Side-chain replacements in a nanobody directed at an Impact N-terminal domain-containing protein

The site considered here, on an Impact N-terminal domain-containing protein, is largely helical and mixes nonpolar side chains with amides and charges of both signs. A binder has to cover the nonpolar surface while leaving the polar groups either paired or in contact with water. The binder in this series is a nanobody (VHH) of 126 residues. All structures and outcomes are computational predictions, and none comes from an experiment.

Target sequence, which may be one domain of the protein: MFDKIISDRGSRYAVSGGPARSRDEAGELLAELRRNRRFAKATHNTWAAILSGEAVRDDDGEAGASQIILQMLERADLTDHVVIVTRWYGGKHLGGDRFRHVVAAVRHYLAGIGR

Starting nanobody: EVQLVESGGGVVQPGGSLRLSCAASGFTISDYWVYWYRQAAGIERELIASISARGLKDYVDSVKGRFTISRDNSENTMYLQMNSLRAEDTGLYYCARFFTTDEIEERPGSDDFQYWGQGTLVTVSS

Predicted complex (target, then binder):
């Protein structure tokens, strides 16, 4: 878990993840994150994983963001691992900068796990 | 210069088949995630299929088992084989390549996230 990694125009970001080998294990990881009410009430918990050669993802309302996560996971050769980018909306639209923050969040996570 | 050109659209009966093509130039298609989207009238573009640099394929549930994404690296071309077509498959079909992380970072404040083709129209009607 890497919390408070980005703040921009009131929006705040965290990035997290962990091992998962199936959709069910990914779902358990997401459910565990959401047991924390702050994360359950986040505007977006966008996530992706590459599981046994299958791409799985959910934008969770941040259109296009899970595709960025997937591209970065494949480039890093990270499989059987979920990455979750969490955003709390701050009242101002970020436009295209929202994708720059997704890139920065995932980059931070990958560096944090030695990738 | 990155360009994508779709072709193969047309009018087909329900239950019929079409094969769409997406010819890429300005990049090597096998090095990137590339996507098929569709847009019904009055609706936002919907992602329907993707193929990764390693050949990893993904589909939305509504087309699984009916549509197959593939590519021919020697032709620098992506394909969408559409079988068992339904009326709800009617729309304008686009191929796209998402921006790389570098391209995203070089465009601060930009709403552009993908290179798009011009689209090819698919009409499924009896």
């Amino acid at each position: 878990m890497f919390d408070k990694i980005i703040s921009d125009r009131g929006s705040r970001y965290a990035v997290s993840g962990g091992p998962a080998r199936s959709r069910d294990e990914a779902g358990e990881l997401l459910a565990e994150l959401r047991r924390n009410r702050r994360f359950a009430k986040a505007t977006h918990n966008t996530w992706a994983a590459i599981l046994s050669g299958e791409a799985v993802r959910d934008d969770d309302g941040e259109a296009g963001a899970s595709q960025i996560i997937l591209q970065m996971l494949e480039r890093a050769d990270l499989t059987d691992h979920v990455v979750i980018v969490t955003r709390w909306y701050g009242g101002k639209h970020l436009g295209g900068d929202r994708f720059r923050h997704v890139v920065a969040a995932v980059r931070h996570y990958l560096a944090g796990i030695g990738r | 210069e990155v360009q994508l050109v779709e072709s193969g659209g047309g009018v087909v009966q329900p239950g019929g088949s079409l094969r769409l093509s997406c010819a890429a130039s300005g990049f090597t298609i096998s090095d990137y995630w590339v996507y098929w989207y569709r847009q019904a009238a009055g609706i936002e573009r919907e992602l329907i299929a993707s193929i990764s640099a390693r050949g990893l394929k993904d589909y939305v549930d509504s087309v699984k088992g009916r549509f197959t994404i593939s590519r021919d690296n020697s032709e620098n071309t992506m394909y969408l084989q559409m079988n068992s077509l339904r009326a709800e498959d009617t729309g304008l079909y686009y191929c796209a390549r998402f921006f790389t992380t570098d391209e995203i970072e070089e465009r601060p404040g930009s709403d552009d996230f993908q290179y798009w083709g011009q689209g090819t129209l698919v009409t499924v009607s009896s």

Residues are numbered sequentially along each chain, with no antibody numbering scheme. Each variant is made from, and compared with, the best design so far, called the reference. Initially this is the starting nanobody.

R54K, in CDR2, scores level with the reference and is not carried forward. The arginine lies against target E74 and D77, with a salt bridge to D77 and a backbone hydrogen bond to E74. Lysine keeps both bonds and also bonds to the E74 backbone, but no longer packs against D77. Elsewhere, binder Y37, L56 and D58 lose contacts with target Q67, I50 and R57, respectively. Either flexible cation appears adequate beside this acidic patch.

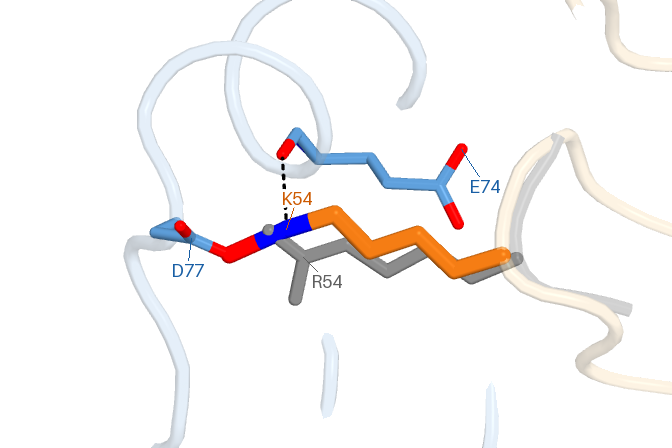
R54K near target E74 and D77, with the old side chain in gray, the new one in orange and target residues in blue. Only one of the repeated predictions is pictured each time, with dashes for its possible hydrogen bonds; some don't hold up in repeat predictions, and the text doesn't count them.

With S52H, also in CDR2, the modelled interface deteriorates sharply, and serine stays. Its small hydroxyl group forms a hydrogen bond to target E74, whereas the histidine variant cannot be placed reliably on the target. The ring may be too bulky for the space next to E74, though there are no dependable new contacts to confirm this.

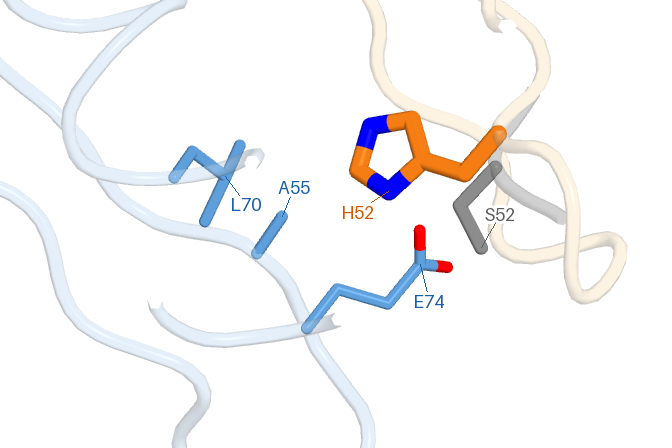
S52H with target A55, L70 and E74.

F113I, in CDR3, scores above the reference and takes its place. Phenylalanine rests on target G96 and F99, while isoleucine rests on target I68 and F99. The branched aliphatic side chain plausibly fits this nonpolar surface better than a flat ring does. The gain comes despite the loss of hydrogen bonds from binder Y37 to target Q67 and from the binder E105 backbone to target R100.

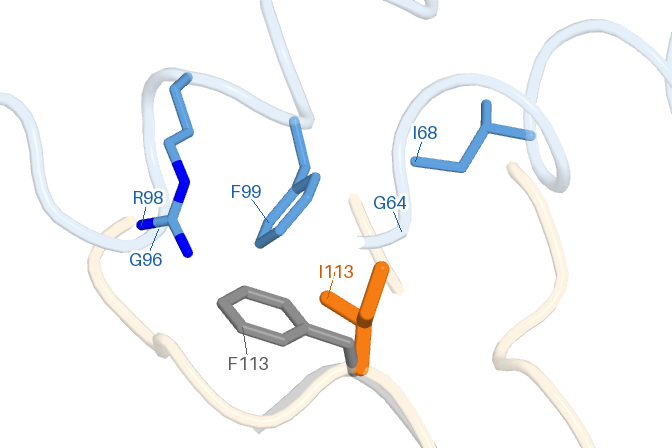
F113I among target G64, I68, G96, R98 and F99.

R54Y is far inferior by the score, so the F113I design remains the reference. There, the arginine forms hydrogen bonds with target E74 and a salt bridge with target D77. With tyrosine, the prediction yields no trustworthy arrangement of the complex. Since lysine is tolerated here, the likely cause is the loss of positive charge, the rigid bulk of the ring, or both.

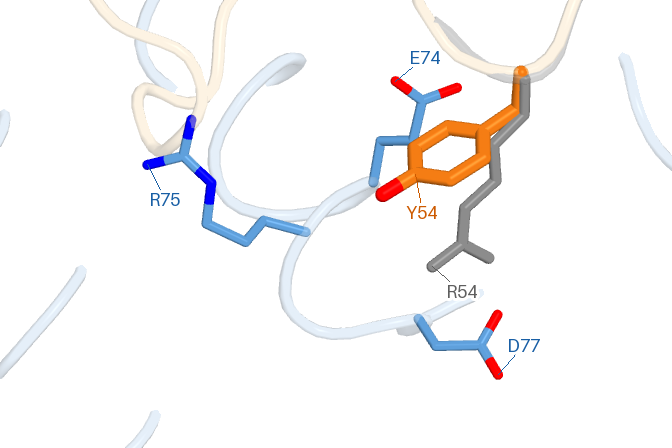
R54Y, laid onto the earlier design's pose, with target E74, R75 and D77.

E105D, in CDR3, leaves the score essentially unchanged, and glutamate is retained. Both acids form a salt bridge with target R107. Aspartate is shorter by a methylene group, a difference that the long, flexible arginine can presumably absorb.

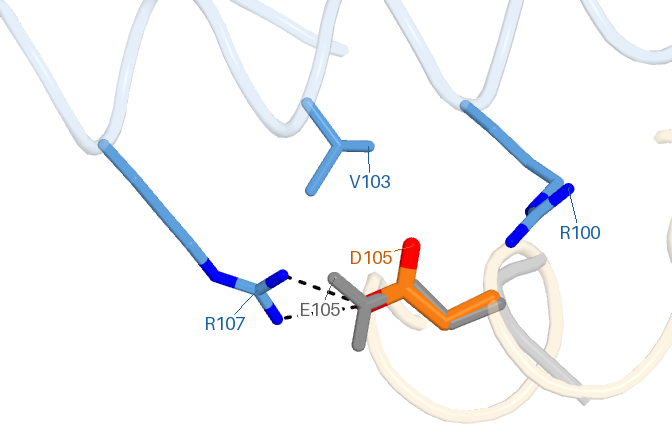
E105D beside target R100, V103 and R107.

D102E, in the same loop, improves the modelled interface and joins F113I in the reference. Aspartate only grazes target R107, whereas glutamate forms a salt bridge with target R75. The charge is the same, so the benefit probably comes from the longer reach of the carboxylate. Hydrogen bonds from the binder R54 backbone to target E74 and from binder T101 to target R107 are lost without cancelling the gain.

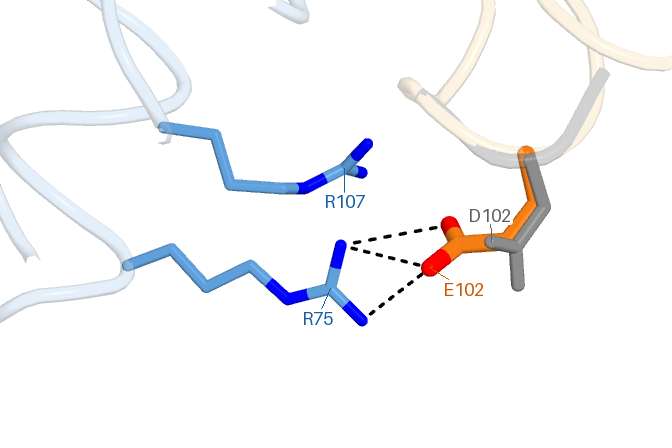
D102E with target R75 and R107.

T101P, at the adjacent position, is superior by the score, and the reference becomes T101P + D102E + F113I. Threonine sits against target M72 and V103 and hydrogen-bonds to target R75. Proline keeps the nonpolar contacts and packs against R75 instead of bonding to it. Binder E102 gains a salt bridge to target R107, and the backbone bond from binder R54 to target E74 returns. Binder L56 leaves target I50, and a close approach of like charges, binder K64 and target R23, disappears. Proline restricts the backbone and may hold CDR3 in a favorable shape, although this cannot be separated from its direct packing.

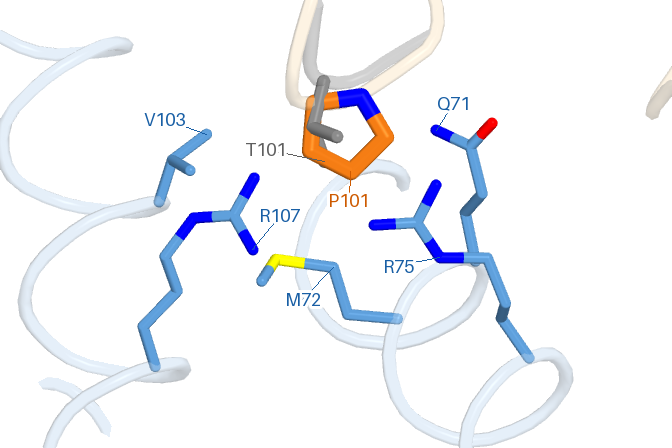
T101P among target Q71, M72, R75, V103 and R107.

Q114D, near the end of CDR3, scores below this reference and is set aside. Glutamine makes only marginal contact with target Q67, and aspartate has no persistent partner. In CDR2, binder A53 and R54 lose their backbone hydrogen bonds to target E74, while binder L56 gains contact with target I50, E54 and A55. The local contacts explain little, and the penalty may reflect a shift in how the whole nanobody sits.

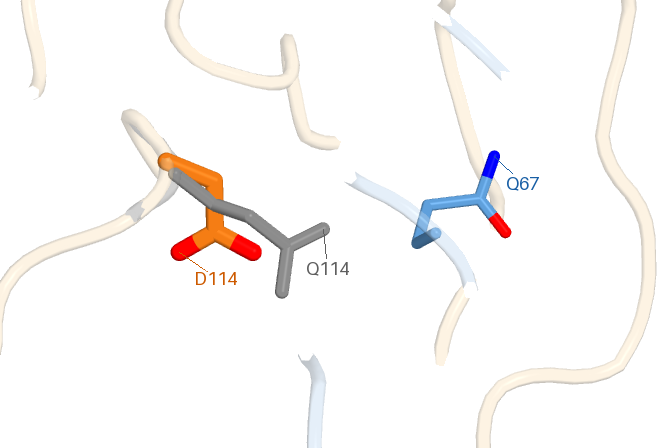
Q114D near target Q67.

The modelled interface deteriorates with E105W, which is not kept. Glutamate lies against target V103 and pairs with target R107. Tryptophan gives up both interactions and leans on target R100, as binder P108 now also does. Taken with the neutral result for aspartate, this suggests that a negative charge at this position is worth more than added nonpolar surface.

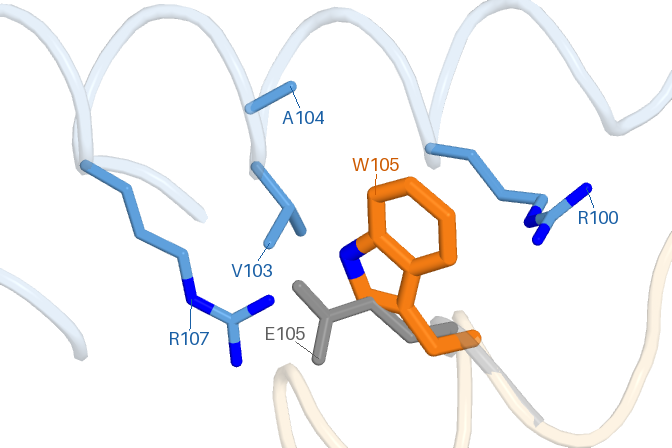
E105W with target R100, V103, A104 and R107.

L56S, in CDR2, is inferior by the score, and leucine stays. Leucine covers target G53, whereas serine makes no lasting contact. The effect extends to its neighbors: binder W33 no longer packs against target Q71, and binder S52 and A53 lose their hydrogen bonds to target E74. Leucine may therefore help to seat the residues that surround E74.

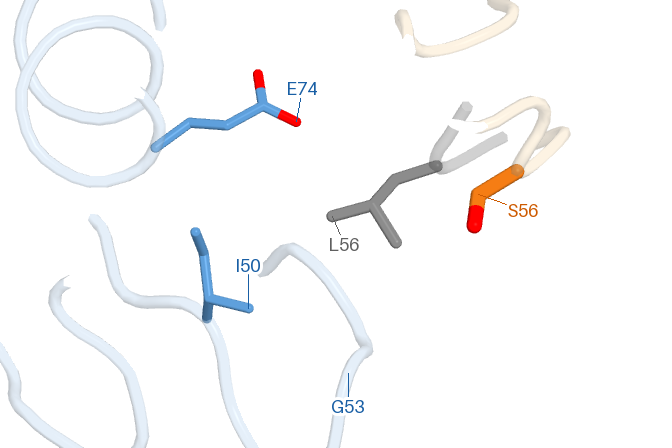
L56S near target I50, G53 and E74.

F98D, in CDR3, makes no appreciable difference to the score, and the reference stands. The phenyl ring lies against target Q67 and I68, while aspartate merely brushes target Q67 and Q71. Exchanging an aromatic contact for a charge might be expected to carry a cost, and the contacts do not explain why none appears.

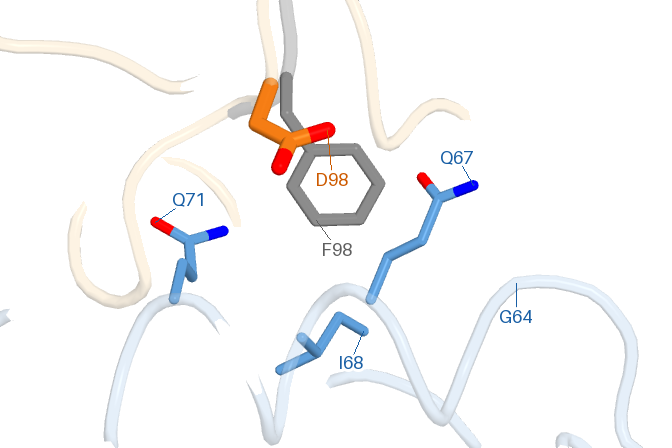
F98D among target G64, Q67, I68 and Q71.

D111T, also in CDR3, scores on a par with the reference and is not adopted. Aspartate accepts a hydrogen bond from the backbone of target G96 and forms a salt bridge with target R98. Threonine instead rests on target G95, and binder P108 gains contact with target R100. The new packing may offset the lost polar bonds, or those bonds may contribute little in competition with water.

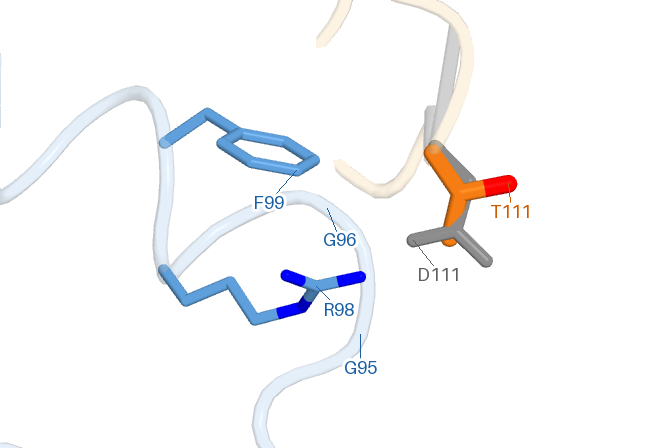
D111T beside target G95, G96, R98 and F99.

L56W scores below the reference, which keeps its leucine. Tryptophan preserves the contact with target G53 and extends to target E74, and binder P108 again meets target R100. More contact thus does not ensure a better design, perhaps because the indole crowds the polar groups around E74. As serine also fares worse, the position seems to suit a nonpolar side chain of intermediate size.

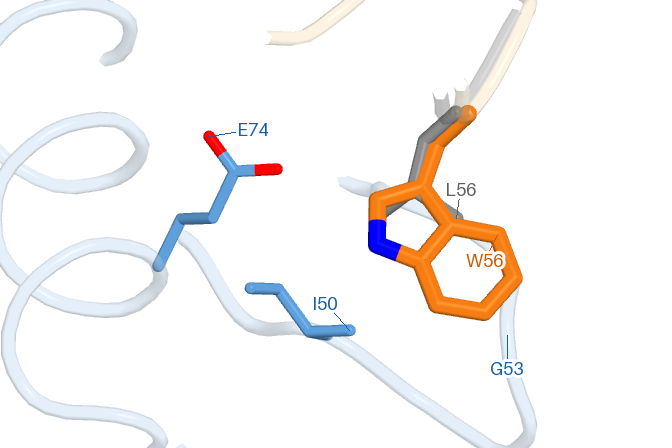
L56W near target I50, G53 and E74.

With F98G the score holds steady, and the reference is unchanged. Removing the side chain abolishes its packing against target Q67 and I68. Elsewhere, binder L56 regains target I50 and binder D58 regains a salt bridge with target R57. These gains could compensate, but aspartate is tolerated without them, so the simpler inference is that the ring contributes little overall.

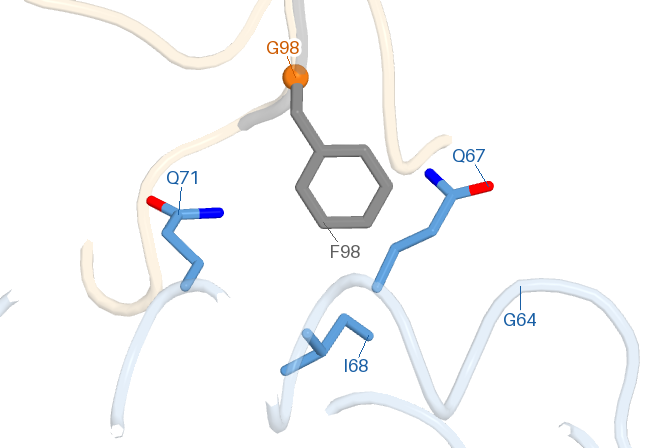
F98G among target G64, Q67, I68 and Q71.

T100S, in CDR3, neither improves nor worsens the modelled interface noticeably and is not carried forward. Threonine has only glancing contact with target Q71, and serine is similarly peripheral to target Q71 and R75. Binder P108 picks up contact with target R100 without evident benefit. The threonine methyl group appears dispensable.

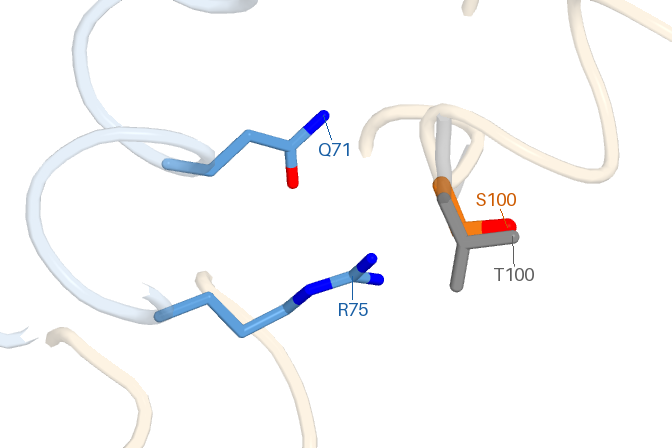
T100S with target Q71 and R75.

The best design of the series is T101P + D102E + F113I. It scores far above the starting nanobody, and its interface is predicted with confidence.

Its sequence is: EVQLVESGGGVVQPGGSLRLSCAASGFTISDYWVYWYRQAAGIERELIASISARGLKDYVDSVKGRFTISRDNSENTMYLQMNSLRAEDTGLYYCARFFTPEEIEERPGSDDIQYWGQGTLVTVSS

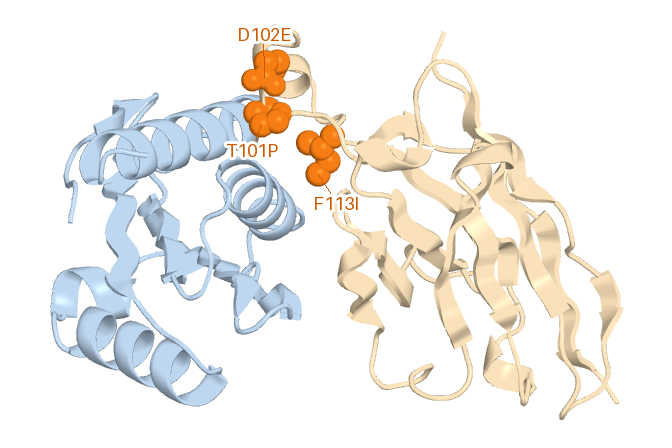
The whole final complex, with the target in pale blue, the binder in pale orange and the side chains that differ from the start as orange spheres.

For this target, the predictions favor a binder that surrounds target E74 with hydrogen bonds, supplied here by binder W33, S52, A53 and R54. Within that group they favor a small polar side chain at position 52 and arginine or lysine at 54 to pair with target D77, supported by a medium-sized nonpolar residue such as leucine at 56. Binder Y35 and Y37 meet target Q67, but neither they nor W33 and A53 are varied, so their importance is inferred from contacts alone.

In CDR3, the predictions favor compact nonpolar side chains on the helical surface: proline at 101 against target M72, R75 and V103, and isoleucine at 113 against target G64 and F99. Binder I104, also untested, covers target I68, F99, R100 and V103. Acids suit target R75 and R107, with glutamate preferred at binder position 102 and either acid acceptable at 105. Binder positions 98, 100 and 111 tolerate the replacements tried. The changes to avoid, as far as predicted binding goes, are bulky rings at binder positions 52, 54, 56 and 105, a small polar residue at 56, and aspartate at 114, with the largest penalties arising at 52 and 54, beside target E74.